Mutating a minibinder against a lipoyl-binding domain

The starting design was a 65-residue minibinder that laid two helices against a lipoyl-binding domain-containing protein.

Target sequence: MTVKYHVNGLWIEKKDDQIIIGLSEKGQDDAGDIMFANLMIDSDYLEAGDTLIGVEGAKAVTDFTTPFAGNVLAIHEAIEEDFDLLNSTDRADNWIVKLRPKDTSLFSQLLDKPFPSEDSVG

Starting design: QLFFLSSGTREERRERYEEVRAEFHKARKEYRKYKREGRDDAKYRYYRRLSIILWKLYLEAAKLQ

Co-folded model of the target and the binder:
Amino acid sequence: MTVKYHVNGLWIEKKDDQIIIGLSEKGQDDAGDIMFANLMIDSDYLEAGDTLIGVEGAKAVTDFTTPFAGNVLAIHEAIEEDFDLLNSTDRADNWIVKLRPKDTSLFSQLLDKPFPSEDSVG
Amino acid sequence: QLFFLSSGTREERRERYEEVRAEFHKARKEYRKYKREGRDDAKYRYYRRLSIILWKLYLEAAKLQ
Repeated sequence: MTVKYHVNGLWIEKKDDQIIIGLSEKGQDDAGDIMFANLMIDSDYLEAGDTLIGVEGAKAVTDFTTPFAGNVLAIHEAIEEDFDLLNSTDRADNWIVKLRPKDTSLFSQLLDKPFPSEDSVG
Repeated sequence: QLFFLSSGTREERRERYEEVRAEFHKARKEYRKYKREGRDDAKYRYYRRLSIILWKLYLEAAKLQ
């Protein structure tokens, strides 16, 4: 049960042979208050860099892409009926996709905190 | 890639942005309608594909604002 963070605004939780990807506090801060979301997953397999979701937020219209390739096990379809799930701080609400990843070696390189350290900029 | 989104006056570019946004939401509204009806036919697949394409265009237009 380990949660780590990608700099692009996602949290990633590793459980057994699966990962769960959701919208991190950084992703929420980048978008601002989310008023609309469009799930972009249209295949049972994702390549790294494939788009997971697009959002209209108070600060930006943006999308979020997967850092991991893998088989799609579940998509959080409820998001398209209730966009406010993505504004929640509860990972049970703001998760997007569950994958069985092809390769998890990137996981060890992810951040331990949702925002990058100010020291890592310099 | 989409240099037609960046051409013209600021007002013309804003108008194109709003048009692309409207077309995206229109296509998505159709896609969602068919999905809630439980359809998996040519019309459902057409509007699903169109909504994905228009989202990508809309995102590029938004970056230019």

Helix 1 faced the target's Phe36, Asn38 and Glu56 and an acidic helical stretch carrying Glu77, Glu80 and Glu81. Helix 2 ran from the target's loop at Met40 and Asp42 across the strands around Val55 and Val61. Every structure and binding effect described here was computed, and none was measured. Each trial mutated the binder and was compared with the baseline, the best design up to that point.

1. Arg48Ile replaced a helix 2 arginine that formed a salt bridge with target Asp42 and hydrogen bonds to the backbone of Leu39 and Ile41. The mutant ranked lower. Isoleucine only grazed Asp42, and its inability to make polar bonds to this loop was the likely cost.

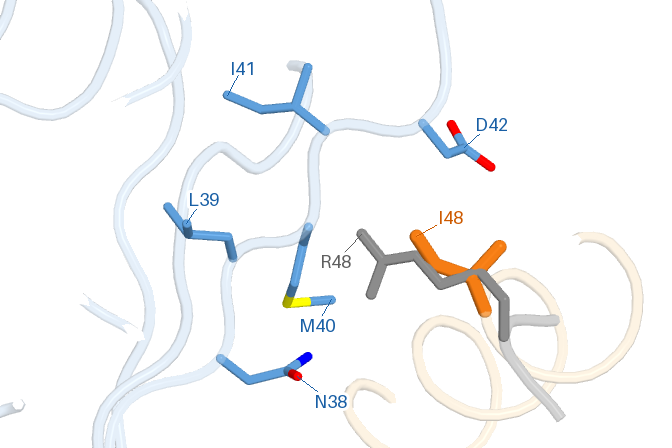
Arg48Ile beside target Leu39, Ile41 and Asp42, with the old side chain gray, the new one orange and target residues blue. In every panel, a dashed line is a polar contact in that particular model; the text counts only contacts that most of the models share.

2. Tyr58Asn changed a helix 2 tyrosine that lay against target Glu56 and Val61 and hydrogen-bonded to the glutamate. The calculation strongly disfavored it. No reliable pose emerged, perhaps because a short amide could not cover the strands as the ring had.

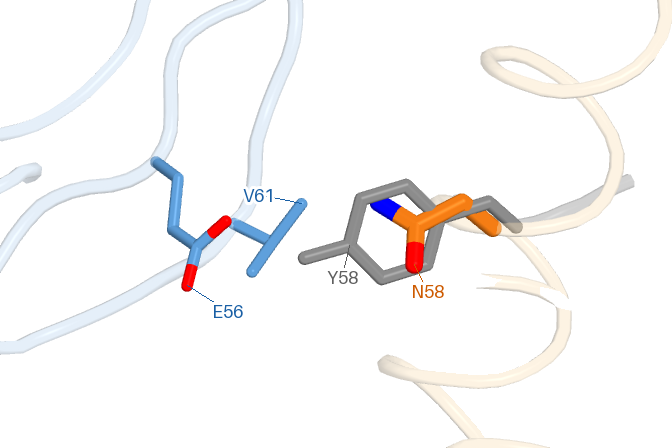
Tyr58Asn with target Glu56 and Val61.

3. Lys35Tyr + Ala62Gly altered a helix 1 lysine paired with target Glu77 and a helix 2 alanine resting on target Val61. This was a poorer predicted binder. Tyrosine touched Glu77 without a salt bridge, and glycine made no lasting contact. Lost charge, lost packing or glycine's weak helix propensity could each have contributed.

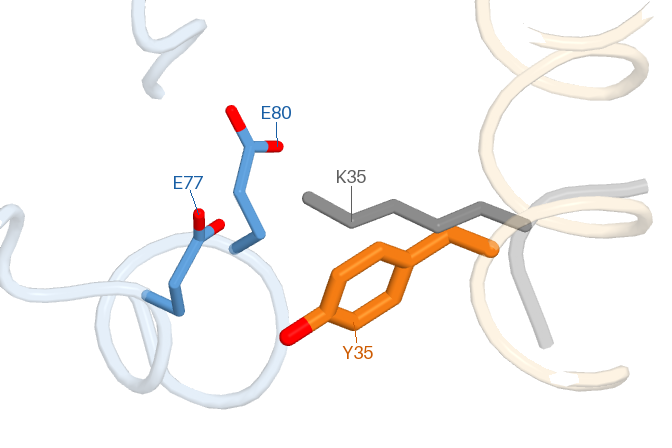
Lys35Tyr with target Glu77 and Glu80.

4. Leu59Gln exchanged the helix 2 leucine that covered target Val61, Thr62 and Asp63. It ranked far lower. The binder could not be placed with confidence, suggesting that a polar amide suited this strand surface poorly.

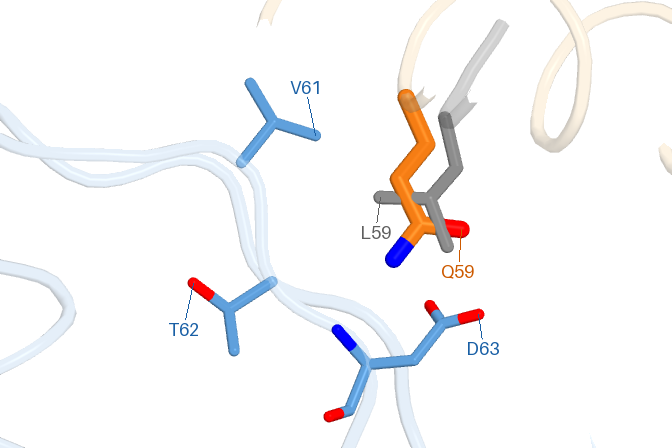
Leu59Gln with target Val61, Thr62 and Asp63.

5. Tyr58Phe removed just the hydroxyl that bonded to target Glu56. The ranking was about unchanged, and the baseline stayed. Phenylalanine still met target Val61, although binder His25 also lost its hydrogen bond to Glu56. Set beside the asparagine result, this implied that the ring mattered more than the hydroxyl.

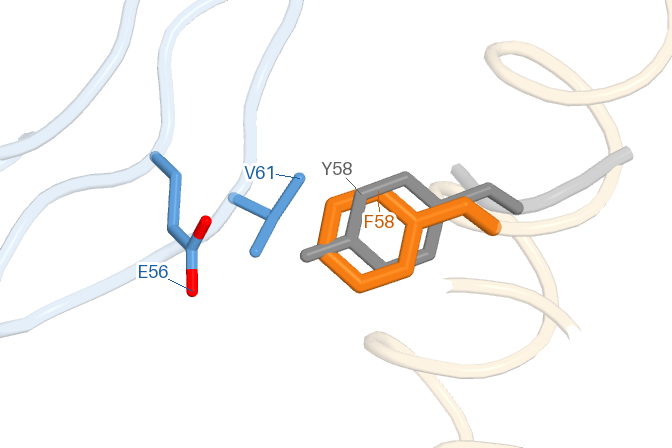
Tyr58Phe with target Glu56 and Val61.

6. Tyr31Lys replaced a helix 1 tyrosine that hydrogen-bonded to target Glu80. It was strongly favored by the calculation and became the baseline. Lysine formed a salt bridge with Glu80 and a hydrogen bond to target Asn38, so a flexible, positive side chain probably suited this acidic edge. Elsewhere some contacts lapsed, while binder Arg49 paired with target Asp42 and binder Ser51 bonded to Asn38.

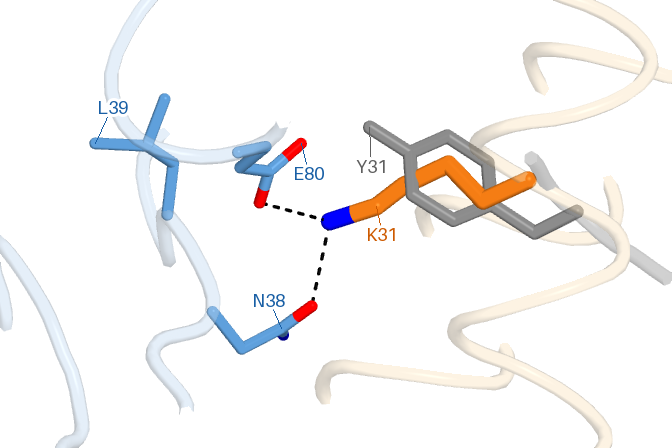
Tyr31Lys with target Asn38, Leu39 and Glu80.

7. Trp55Val changed the helix 2 tryptophan that spanned target Met40, Gly54, Val55 and Val61 through Asp63. The result was a much poorer predicted binder. It had no dependable pose, and valine was probably too small to cover so broad a patch.

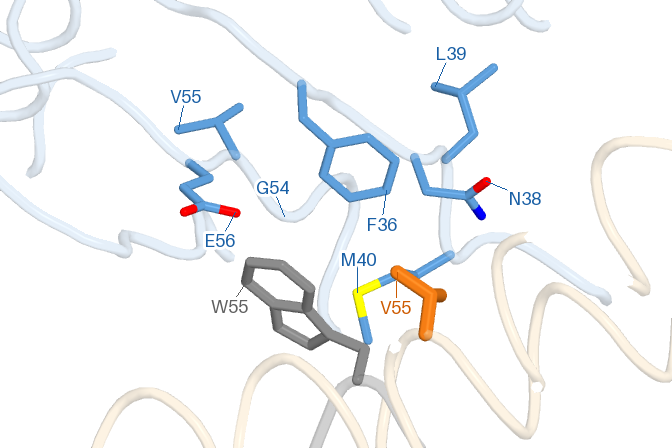
Trp55Val with target Met40, Gly54, Val55 and their neighbors.

8. Arg48Ala + Trp55Lys changed that same tryptophan along with the arginine paired with target Asp42. The pair ranked far lower. Again no trustworthy pose appeared. Losing a salt bridge and putting a charge on a largely nonpolar patch were both plausible causes.

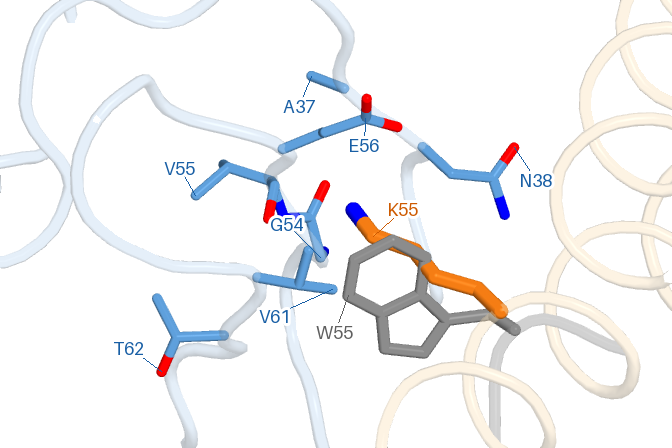
Trp55Lys, laid onto the earlier design's pose, with target Gly54, Val55, Glu56 and Val61.

9. Arg21Glu + Tyr58Arg altered two partners of target Glu56: a salt-bridging arginine on helix 1 and the tyrosine that also touched target Val61. The calculation disfavored this heavily. Binder Arg58 took over the salt bridge, while Glu21 held no steady contact and His25 lost its hydrogen bond. The new bridge apparently could not offset a missing ring, a negative charge near Glu56, or both.

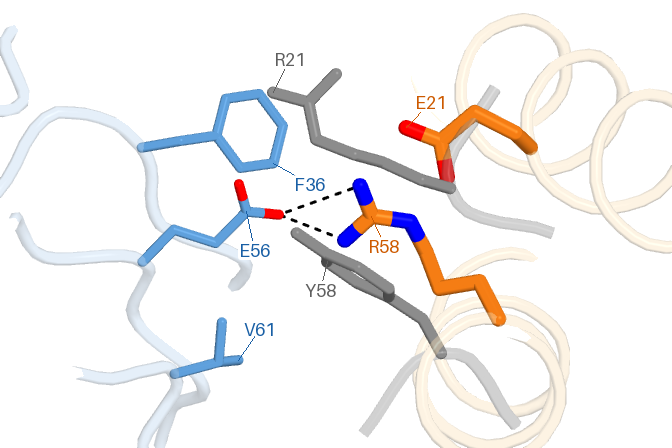
Arg21Glu + Tyr58Arg with target Phe36, Glu56 and Val61.

10. Arg28Asn + Arg32Lys replaced helix 1 arginines that lay on target Phe36 and paired with target Glu81, respectively. The design ranked far below the baseline. Asparagine only brushed Phe36 and Asn38, and lysine shifted to target Glu80, bonding to its backbone. Shorter reach may have been responsible, at either position.

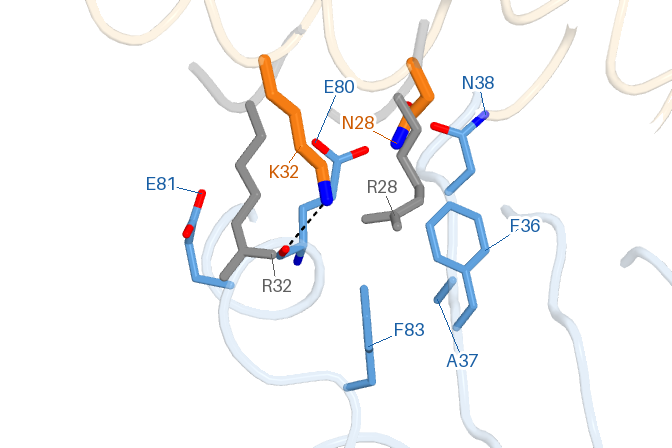
Arg28Asn + Arg32Lys with target Phe36, Asn38, Glu80 and Glu81.

11. Ile52Tyr changed a helix 2 isoleucine nestled against target Met40 and Asp42. It gave a much poorer predicted binder. Tyrosine kept only Met40, and the salt bridges from binder Arg48 to Asp42 and binder Arg36 to target Glu81 disappeared. The bulky ring may have fitted badly against the loop.

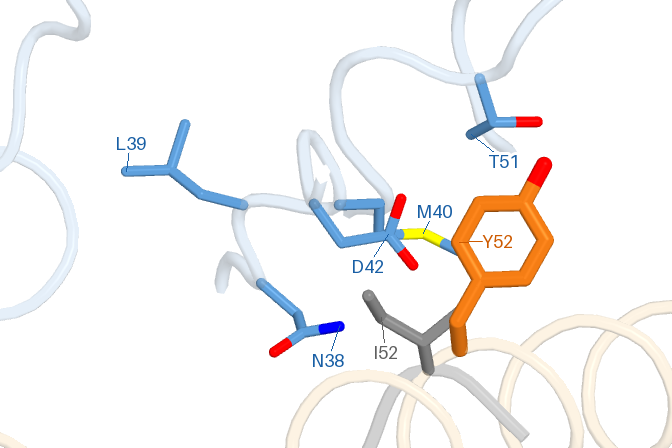
Ile52Tyr with target Met40, Asp42 and their neighbors.

12. Arg32Met replaced an arginine that leaned on target Glu81 and formed a salt bridge with it. The mutant ranked about level and was not kept. Methionine lay along Glu80 and Glu81, while binder Arg28 gained hydrogen bonds to target Asn38 and the Ala37 backbone. These contacts may have made up for the lost charge.

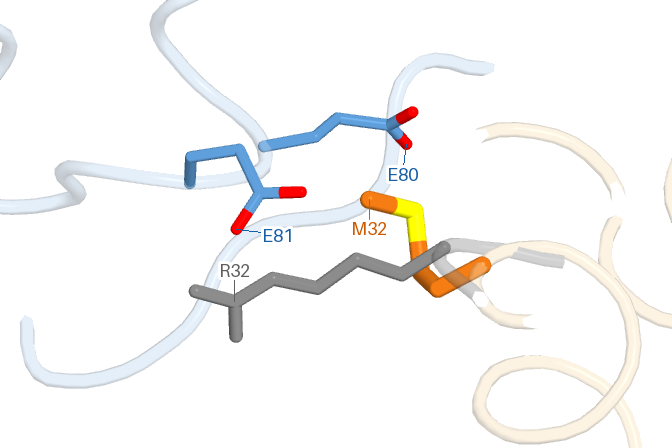
Arg32Met with target Glu80 and Glu81.

13. Arg28His + Ile52Leu altered the arginine on target Phe36 and the isoleucine on target Met40 and Asp42. The combination was disfavored by the calculation. Histidine kept Phe36 and bonded to target Asn38, but leucine touched only Met40, and binder Arg49 and Ser51 lost their bonds to Asp42 and Asn38. A looser hold on the loop was one possible cause, though neither mutation was tested alone.

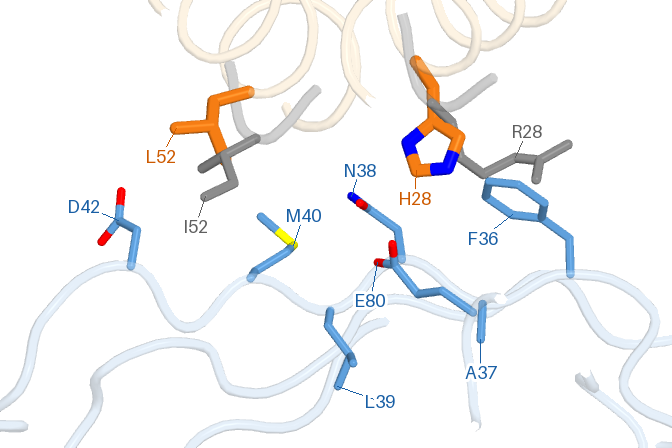
Arg28His + Ile52Leu with target Phe36, Asn38, Met40 and Asp42.

14. Arg28Lys + Lys56Leu changed the arginine on target Phe36 and a helix 2 lysine resting on target Met40. This ranked much lower. Leucine still met Met40, while the new lysine left Phe36 for target Asn38, Phe83 and the Ala37 backbone. Binder Ser51 lost its bond to Asn38, as in trials 10 and 13, but the contacts did not clearly explain so large a drop.

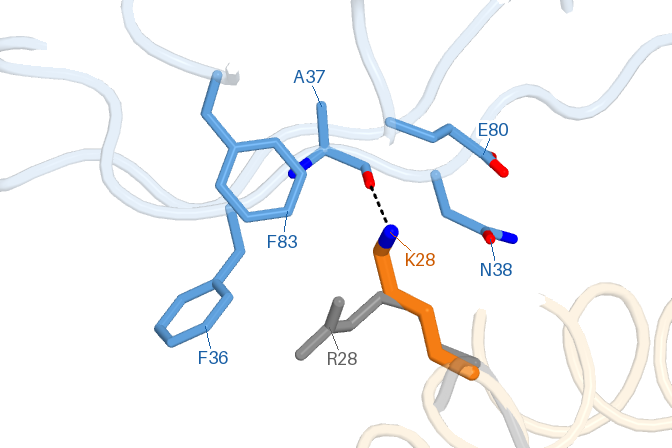
Arg28Lys with target Phe36, Ala37, Asn38 and Phe83.

15. Trp55Ser exchanged the tryptophan lying across target Met40 and the neighboring strands. The calculation disfavored it strongly. No convincing pose was found, consistent with this patch needing a large nonpolar face.

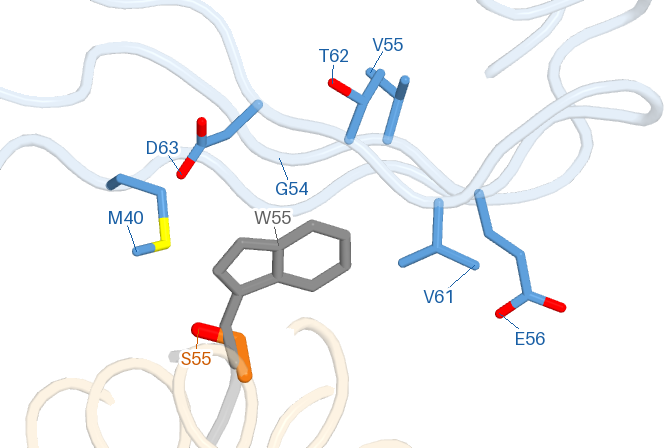
Trp55Ser, laid onto the earlier design's pose, with target Met40, Gly54, Val55 and Val61.

16. Arg36Glu + Leu59Ile replaced a helix 1 arginine paired with target Glu81 and the leucine on target Val61 and Thr62. A far poorer predicted binder resulted. Glutamate found no stable partner, isoleucine shifted to Thr62 and Asp63, and binder Ala62 lost touch with Val61. Repulsion from the acidic helix or a poorer fit of the beta-branched isoleucine could have been responsible.

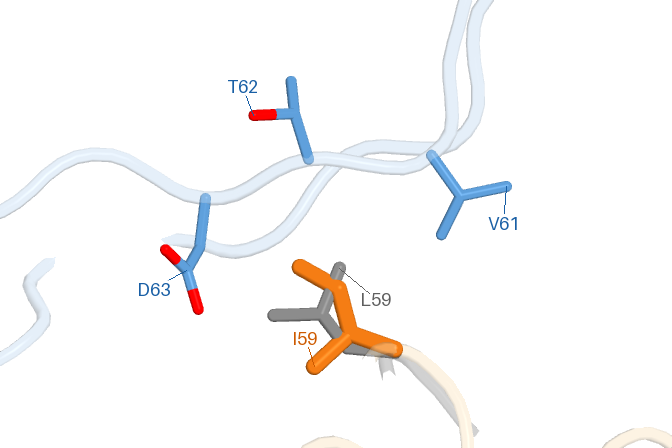
Leu59Ile with target Val61, Thr62 and Asp63.

17. Trp55Phe + Tyr58Phe changed the tryptophan on the target's Met40 and strand patch, and the tyrosine touching target Glu56 and Val61. The pair ranked higher and became the baseline. Binder Phe55 kept the tryptophan's contacts except Asp63, and Phe58 lay against Glu56 and Val61. Plain nonpolar rings may have seated more snugly. The neutral result of Tyr58Phe on the earlier baseline pointed toward position 55, but Trp55Phe was never tested alone.

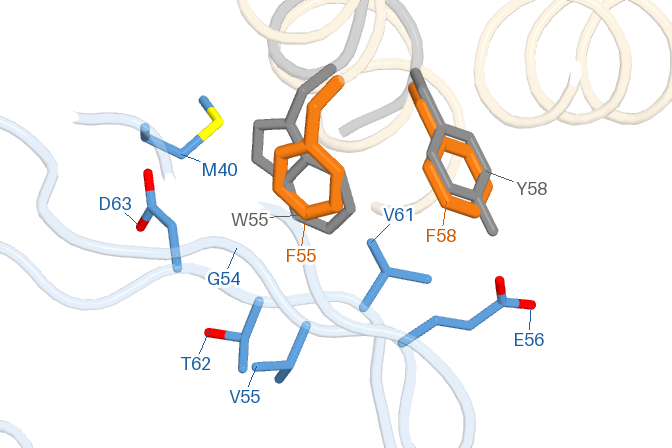
Trp55Phe + Tyr58Phe with target Met40, Val55, Glu56 and Val61.

The best design overall carried Tyr31Lys + Trp55Phe + Tyr58Phe. It ranked far higher than the start, and its interface was predicted with confidence.

Final design: QLFFLSSGTREERRERYEEVRAEFHKARKEKRKYKREGRDDAKYRYYRRLSIILFKLFLEAAKLQ

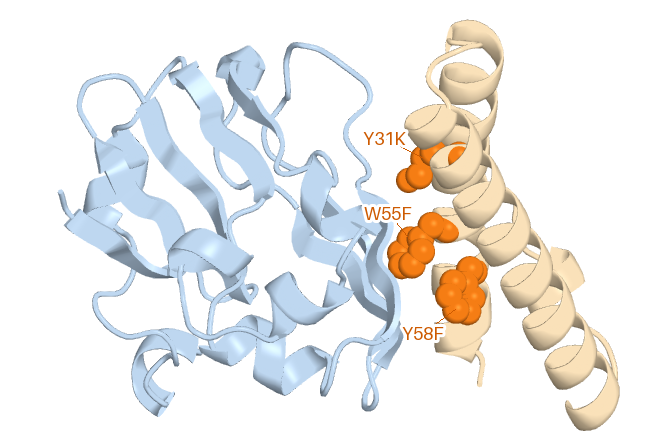
The whole final complex, with the target pale blue, the binder pale orange and the side chains that differ from the start as orange spheres.

So what did this target want? On binder helix 2, the predictions favored a nonpolar core over the target's Met40 and strands: aromatic rings at 55 and 58, best as two phenylalanines, flanked by Ile52 and Leu59. Around that core they favored positive side chains facing the target's acids, most clearly binder Lys31 at Glu80 and binder Arg48 at Asp42. The binder's Arg21, Lys35 and Arg36, facing target Glu56, Glu77 and Glu81, also seemed worth keeping, as did its Arg28 on target Phe36, although these were changed only in double mutants. Position 32 tolerated methionine.

The predictions argued against small or polar side chains at 55 and 58, glutamine at 59, tyrosine at 52 and isoleucine at 48. With less certainty, they also argued against placing glutamates opposite this already acidic surface.